Antibody Fv variants against a Flavobacterium DUF4907 protein

The target was a DUF4907 domain-containing protein from Flavobacterium, possibly a single domain of it: MKNQFIVVLIIVCLIGCRKEPQFSTATFQTRNGWGYTIAINKKVVIKQSIIPTVVGNQSFVTKKEALKTAAVVLRKLKRFGNPTLTKNEIDSLQITYQHE

The starting Fv, numbered sequentially along each chain: VH: DVQLQESGPSLVKPSQTLSLTCSVTGDSISGDPWSWIRKFPGNRLEYMGYVDEDGDTNYNPSLKSRISITRDTSKNQYYLDLNSVTTEDTATYYCANKPQDYWGQGTLVTVSA VL: DIVLTQSPATLSVTPGNSVSLSCRASQSVQMLLHWYQQKSHESPRLLIKYAFFLDSGIPSRFSGSGSGTDFTLSINSVETEDFGMYFCQQRYSIPPTFGGGTKLEIK

Predicted structure:
Amino acid sequence: MKNQFIVVLIIVCLIGCRKEPQFSTATFQTRNGWGYTIAINKKVVIKQSIIPTVVGNQSFVTKKEALKTAAVVLRKLKRFGNPTLTKNEIDSLQITYQHE
Amino acid sequence: DVQLQESGPSLVKPSQTLSLTCSVTGDSISGDPWSWIRKFPGNRLEYMGYVDEDGDTNYNPSLKSRISITRDTSKNQYYLDLNSVTTEDTATYYCANKPQDYWGQGTLVTVSA
Amino acid sequence: DIVLTQSPATLSVTPGNSVSLSCRASQSVQMLLHWYQQKSHESPRLLIKYAFFLDSGIPSRFSGSGSGTDFTLSINSVETEDFGMYFCQQRYSIPPTFGGGTKLEIK
């Protein structure tokens, strides 16, 4: 039986088309939850198994929360060249985690 | 082509404020983050900070108490102010964008009595 | 702050030979490690992004490898135009930091 695949590939370079790096995000299952990866031209450049800034090395509870966080990290990486999230940025994502 | 040019005094006295201007041509500064980097004698490079398209700043913590980066989009310029300088602030100062895809030519600033 | 240690400090090479320049990070920066070249009296020039990807217009004799804490810039068949300073930079953690540089000079 063939497995399903979801291919999300976009978009068109309009003016003076240039070779732009192709960024992508994905999730992976950890022992206790979810993490995310960010890749450039299918080469993983960031792998994050735990929620940034949170004590206790906690994974994301859901795949959706991991993807939401990865999207913000990707935007920061593309915009500022740095993937670091502050505590305030994590808090504004309303990520579920244990405070202990 | 995007070009960046630093300007300002080449000599500043200790305890004064070092003030530099970056003039940008070939692109609008309103759309991108713009940064300052310095190179000390002995080839050590130090990221100083940036100002983004909303006017928000991010500074190297080592400089946070002394540094201010501002911009004037109507002049397509952004600025570095470094307060309370010492001889250890003697360096070549560069402006750059996207963090360091395009660099200015650099301007040497000497801090000396 | 993440410290980047480059070695050797100076590398003397005869044009036509190949060289490797090392950058070691004090903690993992994953692949967010970039390489710059600076020739005398010029501004830094971006060579390699994300440890691996050549910037536009960079000759294919340059290559980058590594991840985590250990990174290498390789120059296959050094040309006379390649002499100068080489710096690594991490953009994984704030503040971004640079290595102390490697001077590539003619032997």
């Amino acid at each position: 039986m063939k497995n399903q695949f979801i291919v999300v590939l976009i978009i068109v370079c309009l003016i003076g088309c240039r070779k732009e790096p192709q960024f992508s995000t994905a999730t992976f299952q950890t022992r206790n939850g979810w993490g995310y990866t960010i890749a450039i031209n299918k080469k993983v450049v960031i792998k994050q198994s735990i929620i940034p800034t949170v004590v206790g090395n906690q994974s994301f509870v859901t795949k959706k929360e991991a993807l939401k966080t990865a999207a913000v990290v990707l935007r920061k990486l593309k915009r500022f060249g740095n993937p670091t999230l502050t505590k305030n940025e994590i808090d504004s994502l309303q990520i579920t985690y244990q405070h202990e | 082509d995007v070009q960046l040019q630093e300007s300002g005094p080449s000599l500043v006295k200790p305890s004064q404020t070092l003030s530099l201007t970056c003039s940008v041509t070939g692109d609008s500064i309103s759309g991108d983050p713009w940064s300052w980097i310095r190179k000390f004698p002995g080839n050590r490079l130090e990221y100083m900070g940036y100002v983004d398209e909303d006017g928000d700043t991010n500074y190297n913590p080592s400089l946070k108490s002394r540094i201010s980066i501002t911009r004037d989009t109507s002049k397509n310029q952004y600025y570095l102010d470094l307060n309370s300088v010492t001889t250890e602030d003697t360096a070549t100062y560069y402006c750059a964008n996207k963090p360091q895809d395009y660099w200015g030519q650099g301007t040497l600033v000497t801090v000396s009595a | 702050d993440i410290v980047l240690t480059q070695s050797p400090a100076t590398l003397s090479v005869t044009p036509g030979n190949s060289v490797s320049l090392s950058c070691r990070a004090s903690q993992s920066v994953q692949m967010l490690l970039h390489w710059y070249q600076q020739k005398s009296h010029e501004s830094p020039r971006l060579l390699i992004k994300y440890a691996f990807f050549l910037d536009s217009g960079i000759p294919s004799r340059f290559s980058g490898s590594g991840s985590g804490t250990d990174f290498t810039l390789s120059i296959n068949s050094v040309e006379t135009e390649d002499f100068g300073m080489y710096f690594c930079q991490q953009r994984y953690s704030i503040p971004p930091t640079f290595g102390g540089g490697t001077k590539l000079e003619i032997k």

All structures and binding effects here were computed, not measured in a laboratory.

The first candidate was VL Leu32→Ala/Phe53→Tyr/Tyr92→Ser. VL Leu32, in CDR-L1, lay against target Val45, Ile46, Leu77 and Pro83. VL Phe53 met target Ile40, Asn41 and Lys43, while VL Tyr92 covered Pro83 and made a backbone hydrogen bond to Thr84. Scoring suggested far poorer binding than the starting design, which remained the template. No reliable pose emerged, perhaps because alanine and serine both removed nonpolar bulk around target Pro83.

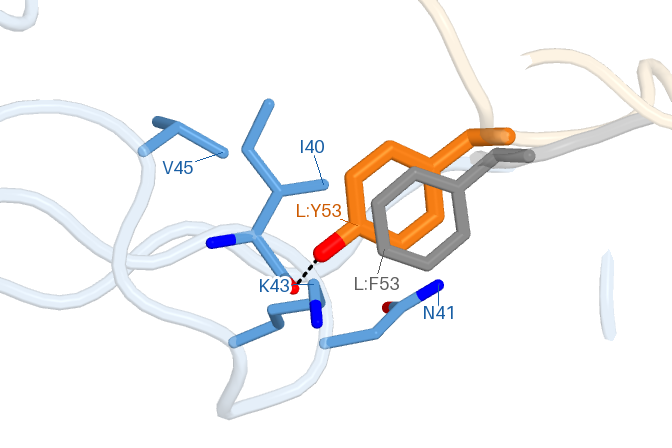
VL Phe53→Tyr near target Ile40, Asn41, Lys43 and Val45, with the old side chain gray, the new one orange and the target blue. The close-ups each come from a single predicted structure, whose polar contacts are dashed; only those that persist from model to model count as bonds in the text.

VH Asp52→Leu/VL Tyr50→Arg changed a CDR-H2 residue that grazed target Phe80 and a CDR-L2 ring resting on target Ile40 and Leu77. Its predicted binding was judged far worse than the template's. The complex could not be placed with confidence; arginine's charge plausibly suited those aliphatic side chains poorly.

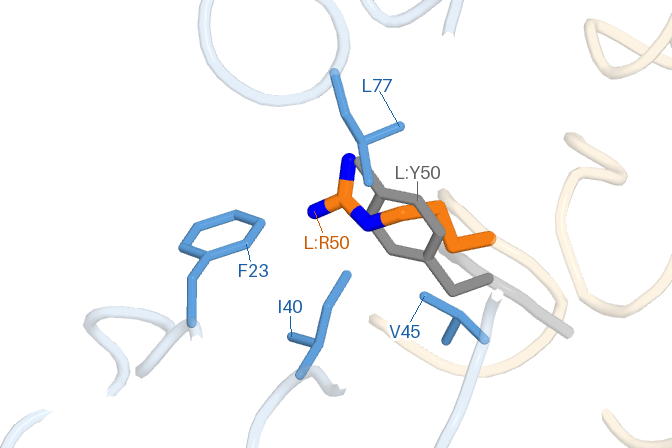
VL Tyr50→Arg with target Phe23, Ile40, Val45 and Leu77.

In VH Tyr50→Phe/VL Met31→Val/VL Tyr50→Ile, the VH tyrosine had contacted target Phe80, and the VL tyrosine Ile40 and Leu77. VL Met31, in CDR-L1, had lain along target Lys43 and Val45, bonding backbone to backbone with the latter. Carrying these replacements, the binder was predicted to bind far worse, with no dependable pose. Isoleucine is nonpolar, so VL position 50 may have needed the ring's shape too.

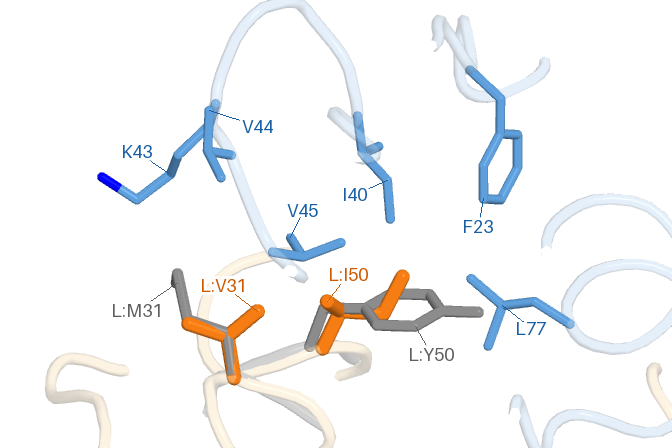
VL Met31→Val/Tyr50→Ile laid onto the template's pose, with target Phe23, Ile40, Lys43, Val44, Val45 and Leu77.

VH Asp32→Lys/VH Tyr50→Phe/VL Tyr92→Asp altered a CDR-H1 residue without steady contacts, the ring against target Phe80, and the CDR-L3 ring over target Pro83. The scores pointed to much poorer binding, and the pose was uncertain. Aspartate would cover a proline poorly, though either VH replacement could have contributed.

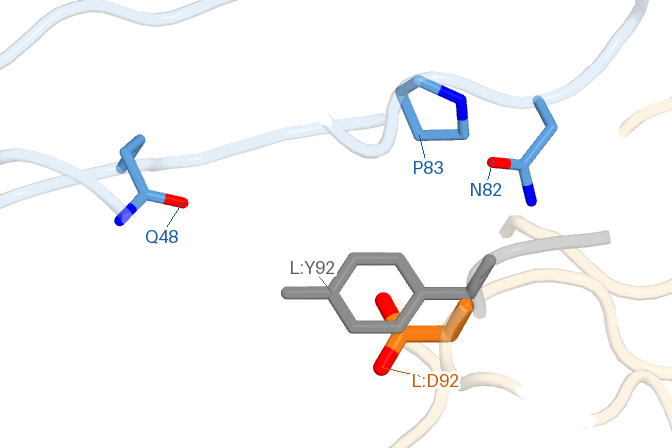
VL Tyr92→Asp with target Gln48, Asn82 and Pro83.

Next came VH Asp52→Ser/VL Ile94→Pro. The aspartate skimmed target Phe80, and the CDR-L3 isoleucine leaned on target Asn82. Modelled binding was judged about equivalent, and the template stayed. Serine still skimmed Phe80, proline met target Thr84 instead of Asn82, and VL Arg91 lost its backbone hydrogen bond to Asn82. This target loop seemed to accept more than one arrangement.

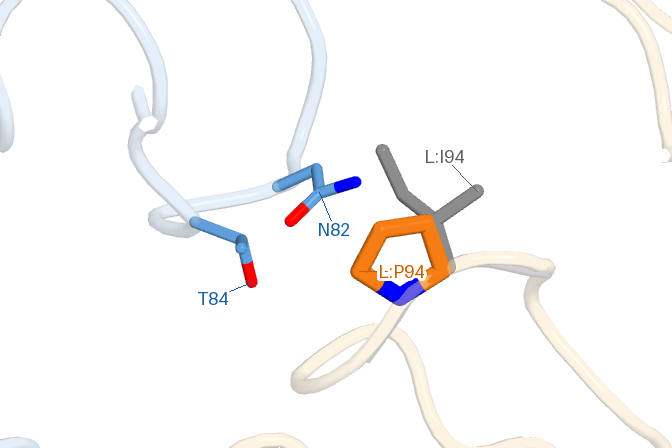
VL Ile94→Pro with target Asn82 and Thr84.

VH Asp32→Tyr/VL Met31→Lys replaced the noncontacting aspartate and the methionine along target Lys43 and Val45. With this pair, the binder was expected to bind better, and it became the template. Lysine kept methionine's contacts and backbone bond, presumably helped by its similarly long, unbranched stem, while tyrosine brushed target Arg79. CDR-L2 also shifted: VL Tyr50 gained target Phe23, VL Phe52 gained Ile40, and VL Phe53 exchanged Ile40 and Lys43 for Glu20. Neither replacement could be credited alone.

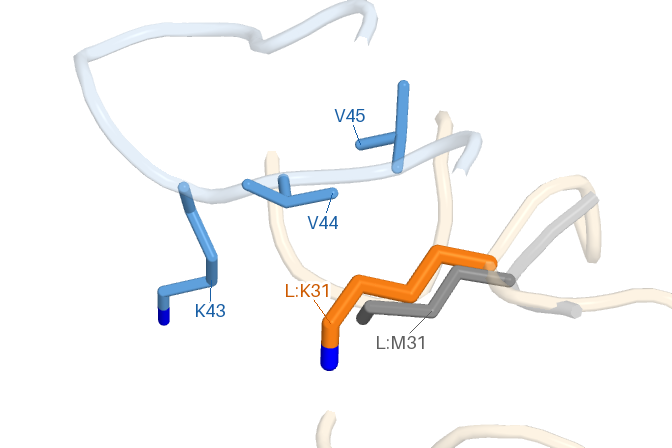
VL Met31→Lys with target Lys43, Val44 and Val45.

VL Lys31→Leu/Tyr50→His changed that lysine, beside target Lys43 and Val45, and the tyrosine now meeting Phe23, Ile40 and Leu77. Scoring indicated far weaker predicted binding. No trustworthy pose was found. Histidine kept a ring, but probably one too small and polar for this hydrophobic patch.

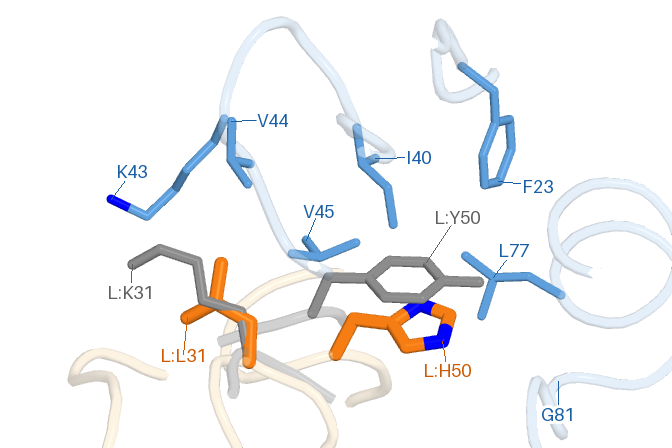
VL Lys31→Leu/Tyr50→His with target Phe23, Ile40, Lys43, Val44, Val45, Leu77 and Gly81.

VL Tyr50→His/Tyr92→Lys altered the same ring on target Phe23, Ile40 and Leu77, plus the tyrosine then making backbone hydrogen bonds to target Asn82 and Thr84. Its computed binding was judged far worse, again without a settled pose. Histidine was the common suspect with the preceding candidate, but losing VL Tyr92 might also have disturbed CDR-L3.

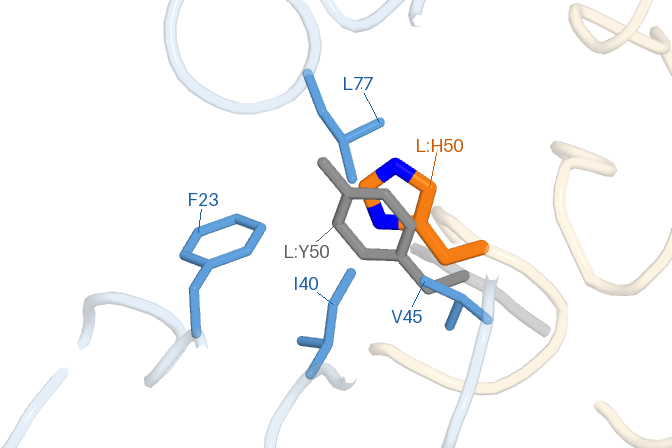
VL Tyr50→His with target Phe23, Ile40, Val45 and Leu77.

In VL Leu32→Gln/Phe52→Tyr/Ser56→Arg, the leucine had sat among target Val45, Ile46, Leu77 and Pro83. In CDR-L2, the phenylalanine had met target Ile40 and Lys43, and the serine had grazed Arg18 and Lys19. So modified, the binder was predicted to bind far worse, and its placement was unresolved. A polar amide among hydrocarbons was a likely cost, as was arginine near basic residues.

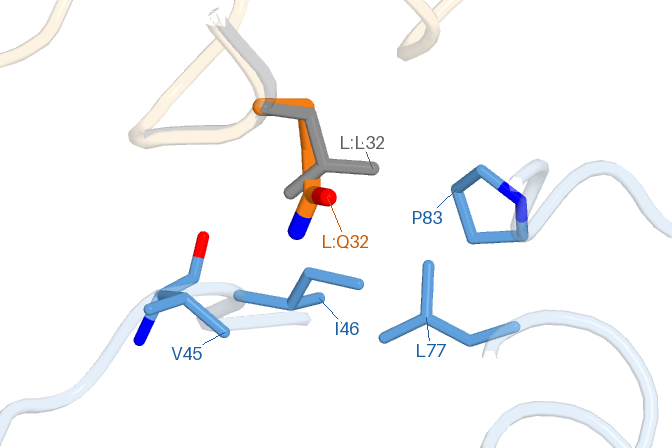
VL Leu32→Gln laid onto the template's pose, with target Val45, Ile46, Leu77 and Pro83.

VL Leu32→Ile/Ile94→Leu exchanged isomers at the site touching target Val45, Ile46, Leu77 and Pro83 and the site touching Asn82. Scoring suggested better binding, and this candidate became the template. Both residues kept their partners, while VL Arg91 lost contact with target Gly81. The contacts did not explain the gain, though altered branching may have improved the fit without sacrificing hydrophobicity.

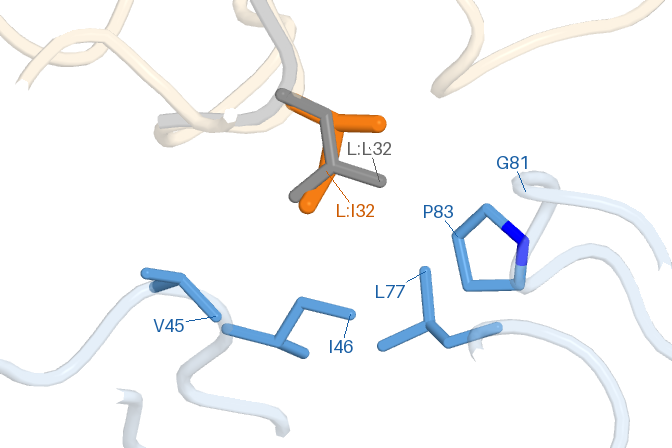
VL Leu32→Ile with target Val45, Ile46, Leu77, Gly81 and Pro83.

VH Gly31→Gln/VH Pro99→Asn/VL Lys31→Trp changed a glycine without steady contacts, the CDR-H3 proline against target Phe80, and the lysine along target Lys43 and Val45. Predicted binding was judged about equal, so the template stood. Neither new VH residue engaged steadily, and tryptophan traded Lys43 for Val44 while keeping the backbone bond to Val45. CDR-L2 lost contacts with target Lys19, Phe23 and Ile40. Possibly in compensation, VH Tyr47 reached Phe80, and target Arg79 gained a hydrogen bond from VH Tyr50 and a salt bridge with VH Asp52.

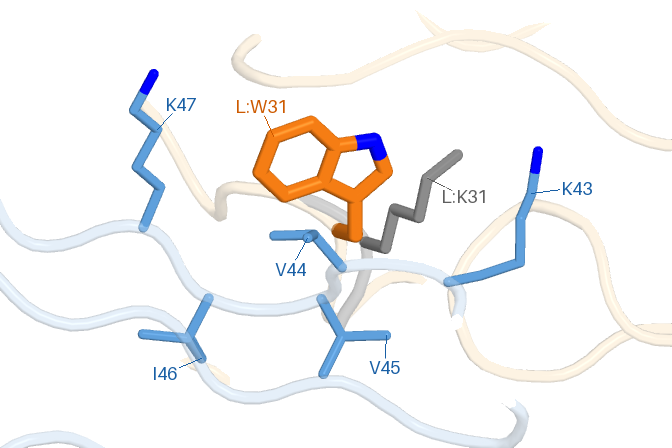
VL Lys31→Trp with target Lys43, Val44, Val45, Ile46 and Lys47.

VL Lys49→Ile/Phe53→Lys replaced a framework residue just reaching target Pro21 and a ring spread over target Lys19, Glu20, Pro21 and Asn41. Carrying both, the binder was expected to bind far worse. Isoleucine made no steady contact and lysine kept only Pro21, although VH Glu53 gained packing against target Arg79. The new charge near Lys19 or the framework change may have been responsible.

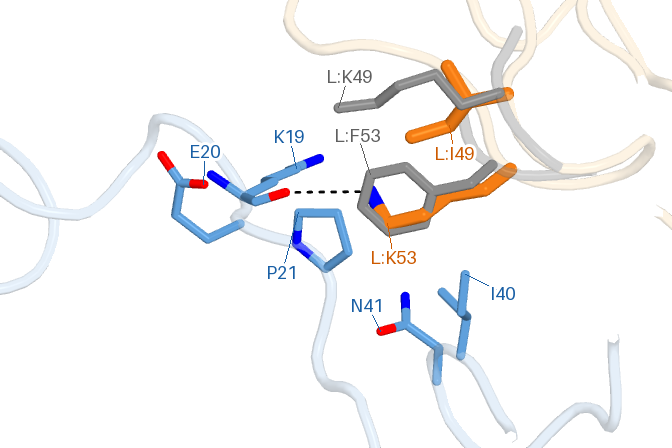
VL Lys49→Ile/Phe53→Lys with target Lys19, Glu20, Pro21, Ile40 and Asn41.

VH Glu53→Asp/VL Phe53→Leu/VL Ser93→Thr involved the CDR-H2 salt bridge to target Arg79, the same ring over Lys19, Glu20, Pro21 and Asn41, and a CDR-L3 serine grazing Asn82 and Thr84. The scores suggested better binding, making this the template. Aspartate preserved the bridge, threonine brushed only Thr84, and VL Ile32 lost target Pro83. Leucine, like lysine before it, kept only Pro21, so the ring's wider reach appeared dispensable. A nonpolar partner for that proline or a shorter, less flexible acid may have helped.

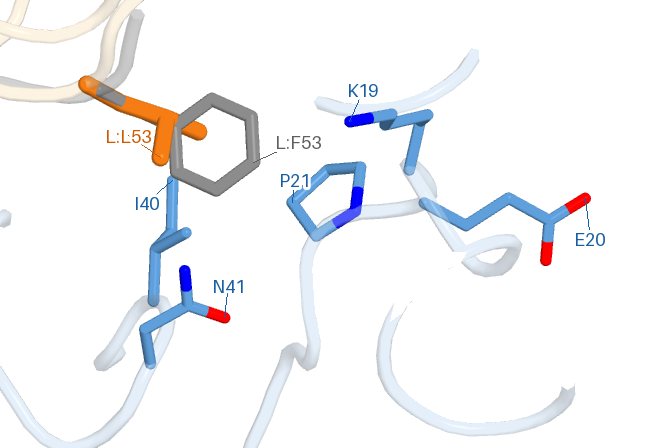
VL Phe53→Leu with target Lys19, Glu20, Pro21, Ile40 and Asn41.

VH Gly31→Arg/Asp52→Ser changed a glycine whose backbone now hydrogen-bonded to target Arg79, and the aspartate at the edge of target Phe80. Modelled binding was judged comparable, and the template was kept. The new arginine made no steady contact, and serine lightly touched both target residues. A new salt bridge from VH Asp54 to Arg79 perhaps offset the lost bond.

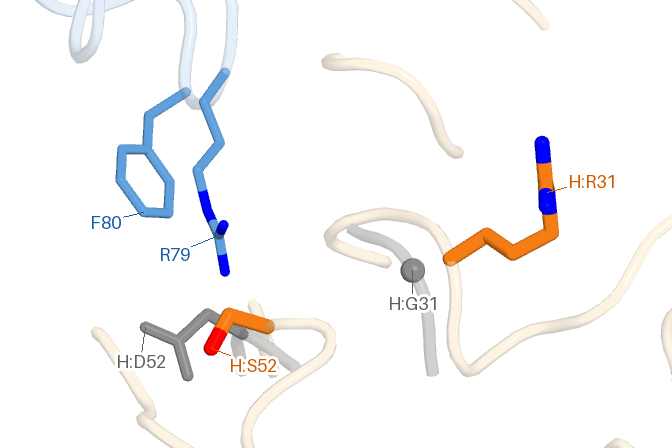
VH Gly31→Arg/Asp52→Ser with target Arg79 and Phe80.

In VH Pro33→Val/VL Arg91→Met, the CDR-H1 proline had rested on target Arg79 and Phe80, while the CDR-L3 arginine had touched Gly81 and hydrogen-bonded to Phe80's backbone. With these replacements, the binder was predicted to bind much like the template, which was retained. Valine kept only Phe80, and methionine kept Gly81 while making a backbone hydrogen bond to target Asn82. The arginine's charge thus seemed inessential.

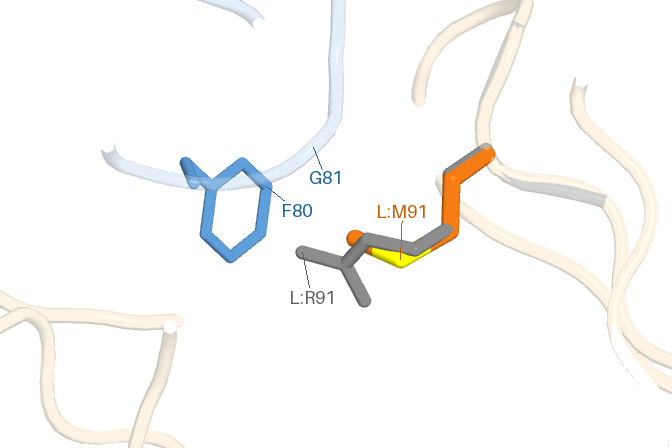
VL Arg91→Met with target Phe80 and Gly81.

The best design carried VH Asp32→Tyr/Glu53→Asp and VL Met31→Lys/Leu32→Ile/Phe53→Leu/Ser93→Thr/Ile94→Leu. It had a confidently modelled interface and far better predicted binding than the start: VH: DVQLQESGPSLVKPSQTLSLTCSVTGDSISGYPWSWIRKFPGNRLEYMGYVDDDGDTNYNPSLKSRISITRDTSKNQYYLDLNSVTTEDTATYYCANKPQDYWGQGTLVTVSA VL: DIVLTQSPATLSVTPGNSVSLSCRASQSVQKILHWYQQKSHESPRLLIKYAFLLDSGIPSRFSGSGSGTDFTLSINSVETEDFGMYFCQQRYTLPPTFGGGTKLEIK

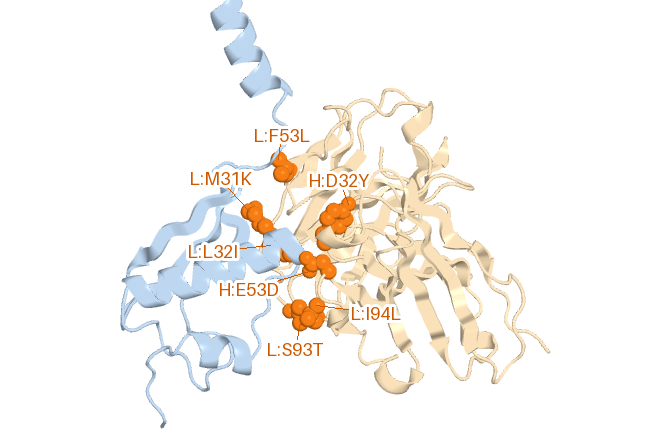
The whole final complex, with the target pale blue, the binder pale orange and side chains differing from the start as orange spheres.

The predictions favored a hydrophobic core against target Ile40, Val45, Ile46 and Leu77, supplied by tyrosine at VL 50 and isoleucine or leucine at VL 32, with VL Phe52 alongside. They favored keeping the backbone bond from VL 31 to target Val45, which methionine, lysine and tryptophan all supported, and the best design also had VL Gln30 bonded to the backbone of target Lys47. VL Tyr92 over target Pro83 and leucines at VL 53 and 94, facing Pro21 and Asn82, completed the preferred VL surface. On VH, the predictions favored an acid at 53 for target Arg79, with Pro33, Tyr50 and Pro99 around Phe80, although candidates lacking either proline scored similarly.

Every candidate that replaced VL Tyr50, VL Tyr92 or VH Tyr50, or put a small or polar residue at VL 32, was predicted to bind far worse. Because all replacements came in groups, these remained inferences about single positions, but the predictions favored keeping those tyrosines and keeping charged or polar groups away from the target's hydrophobic patch.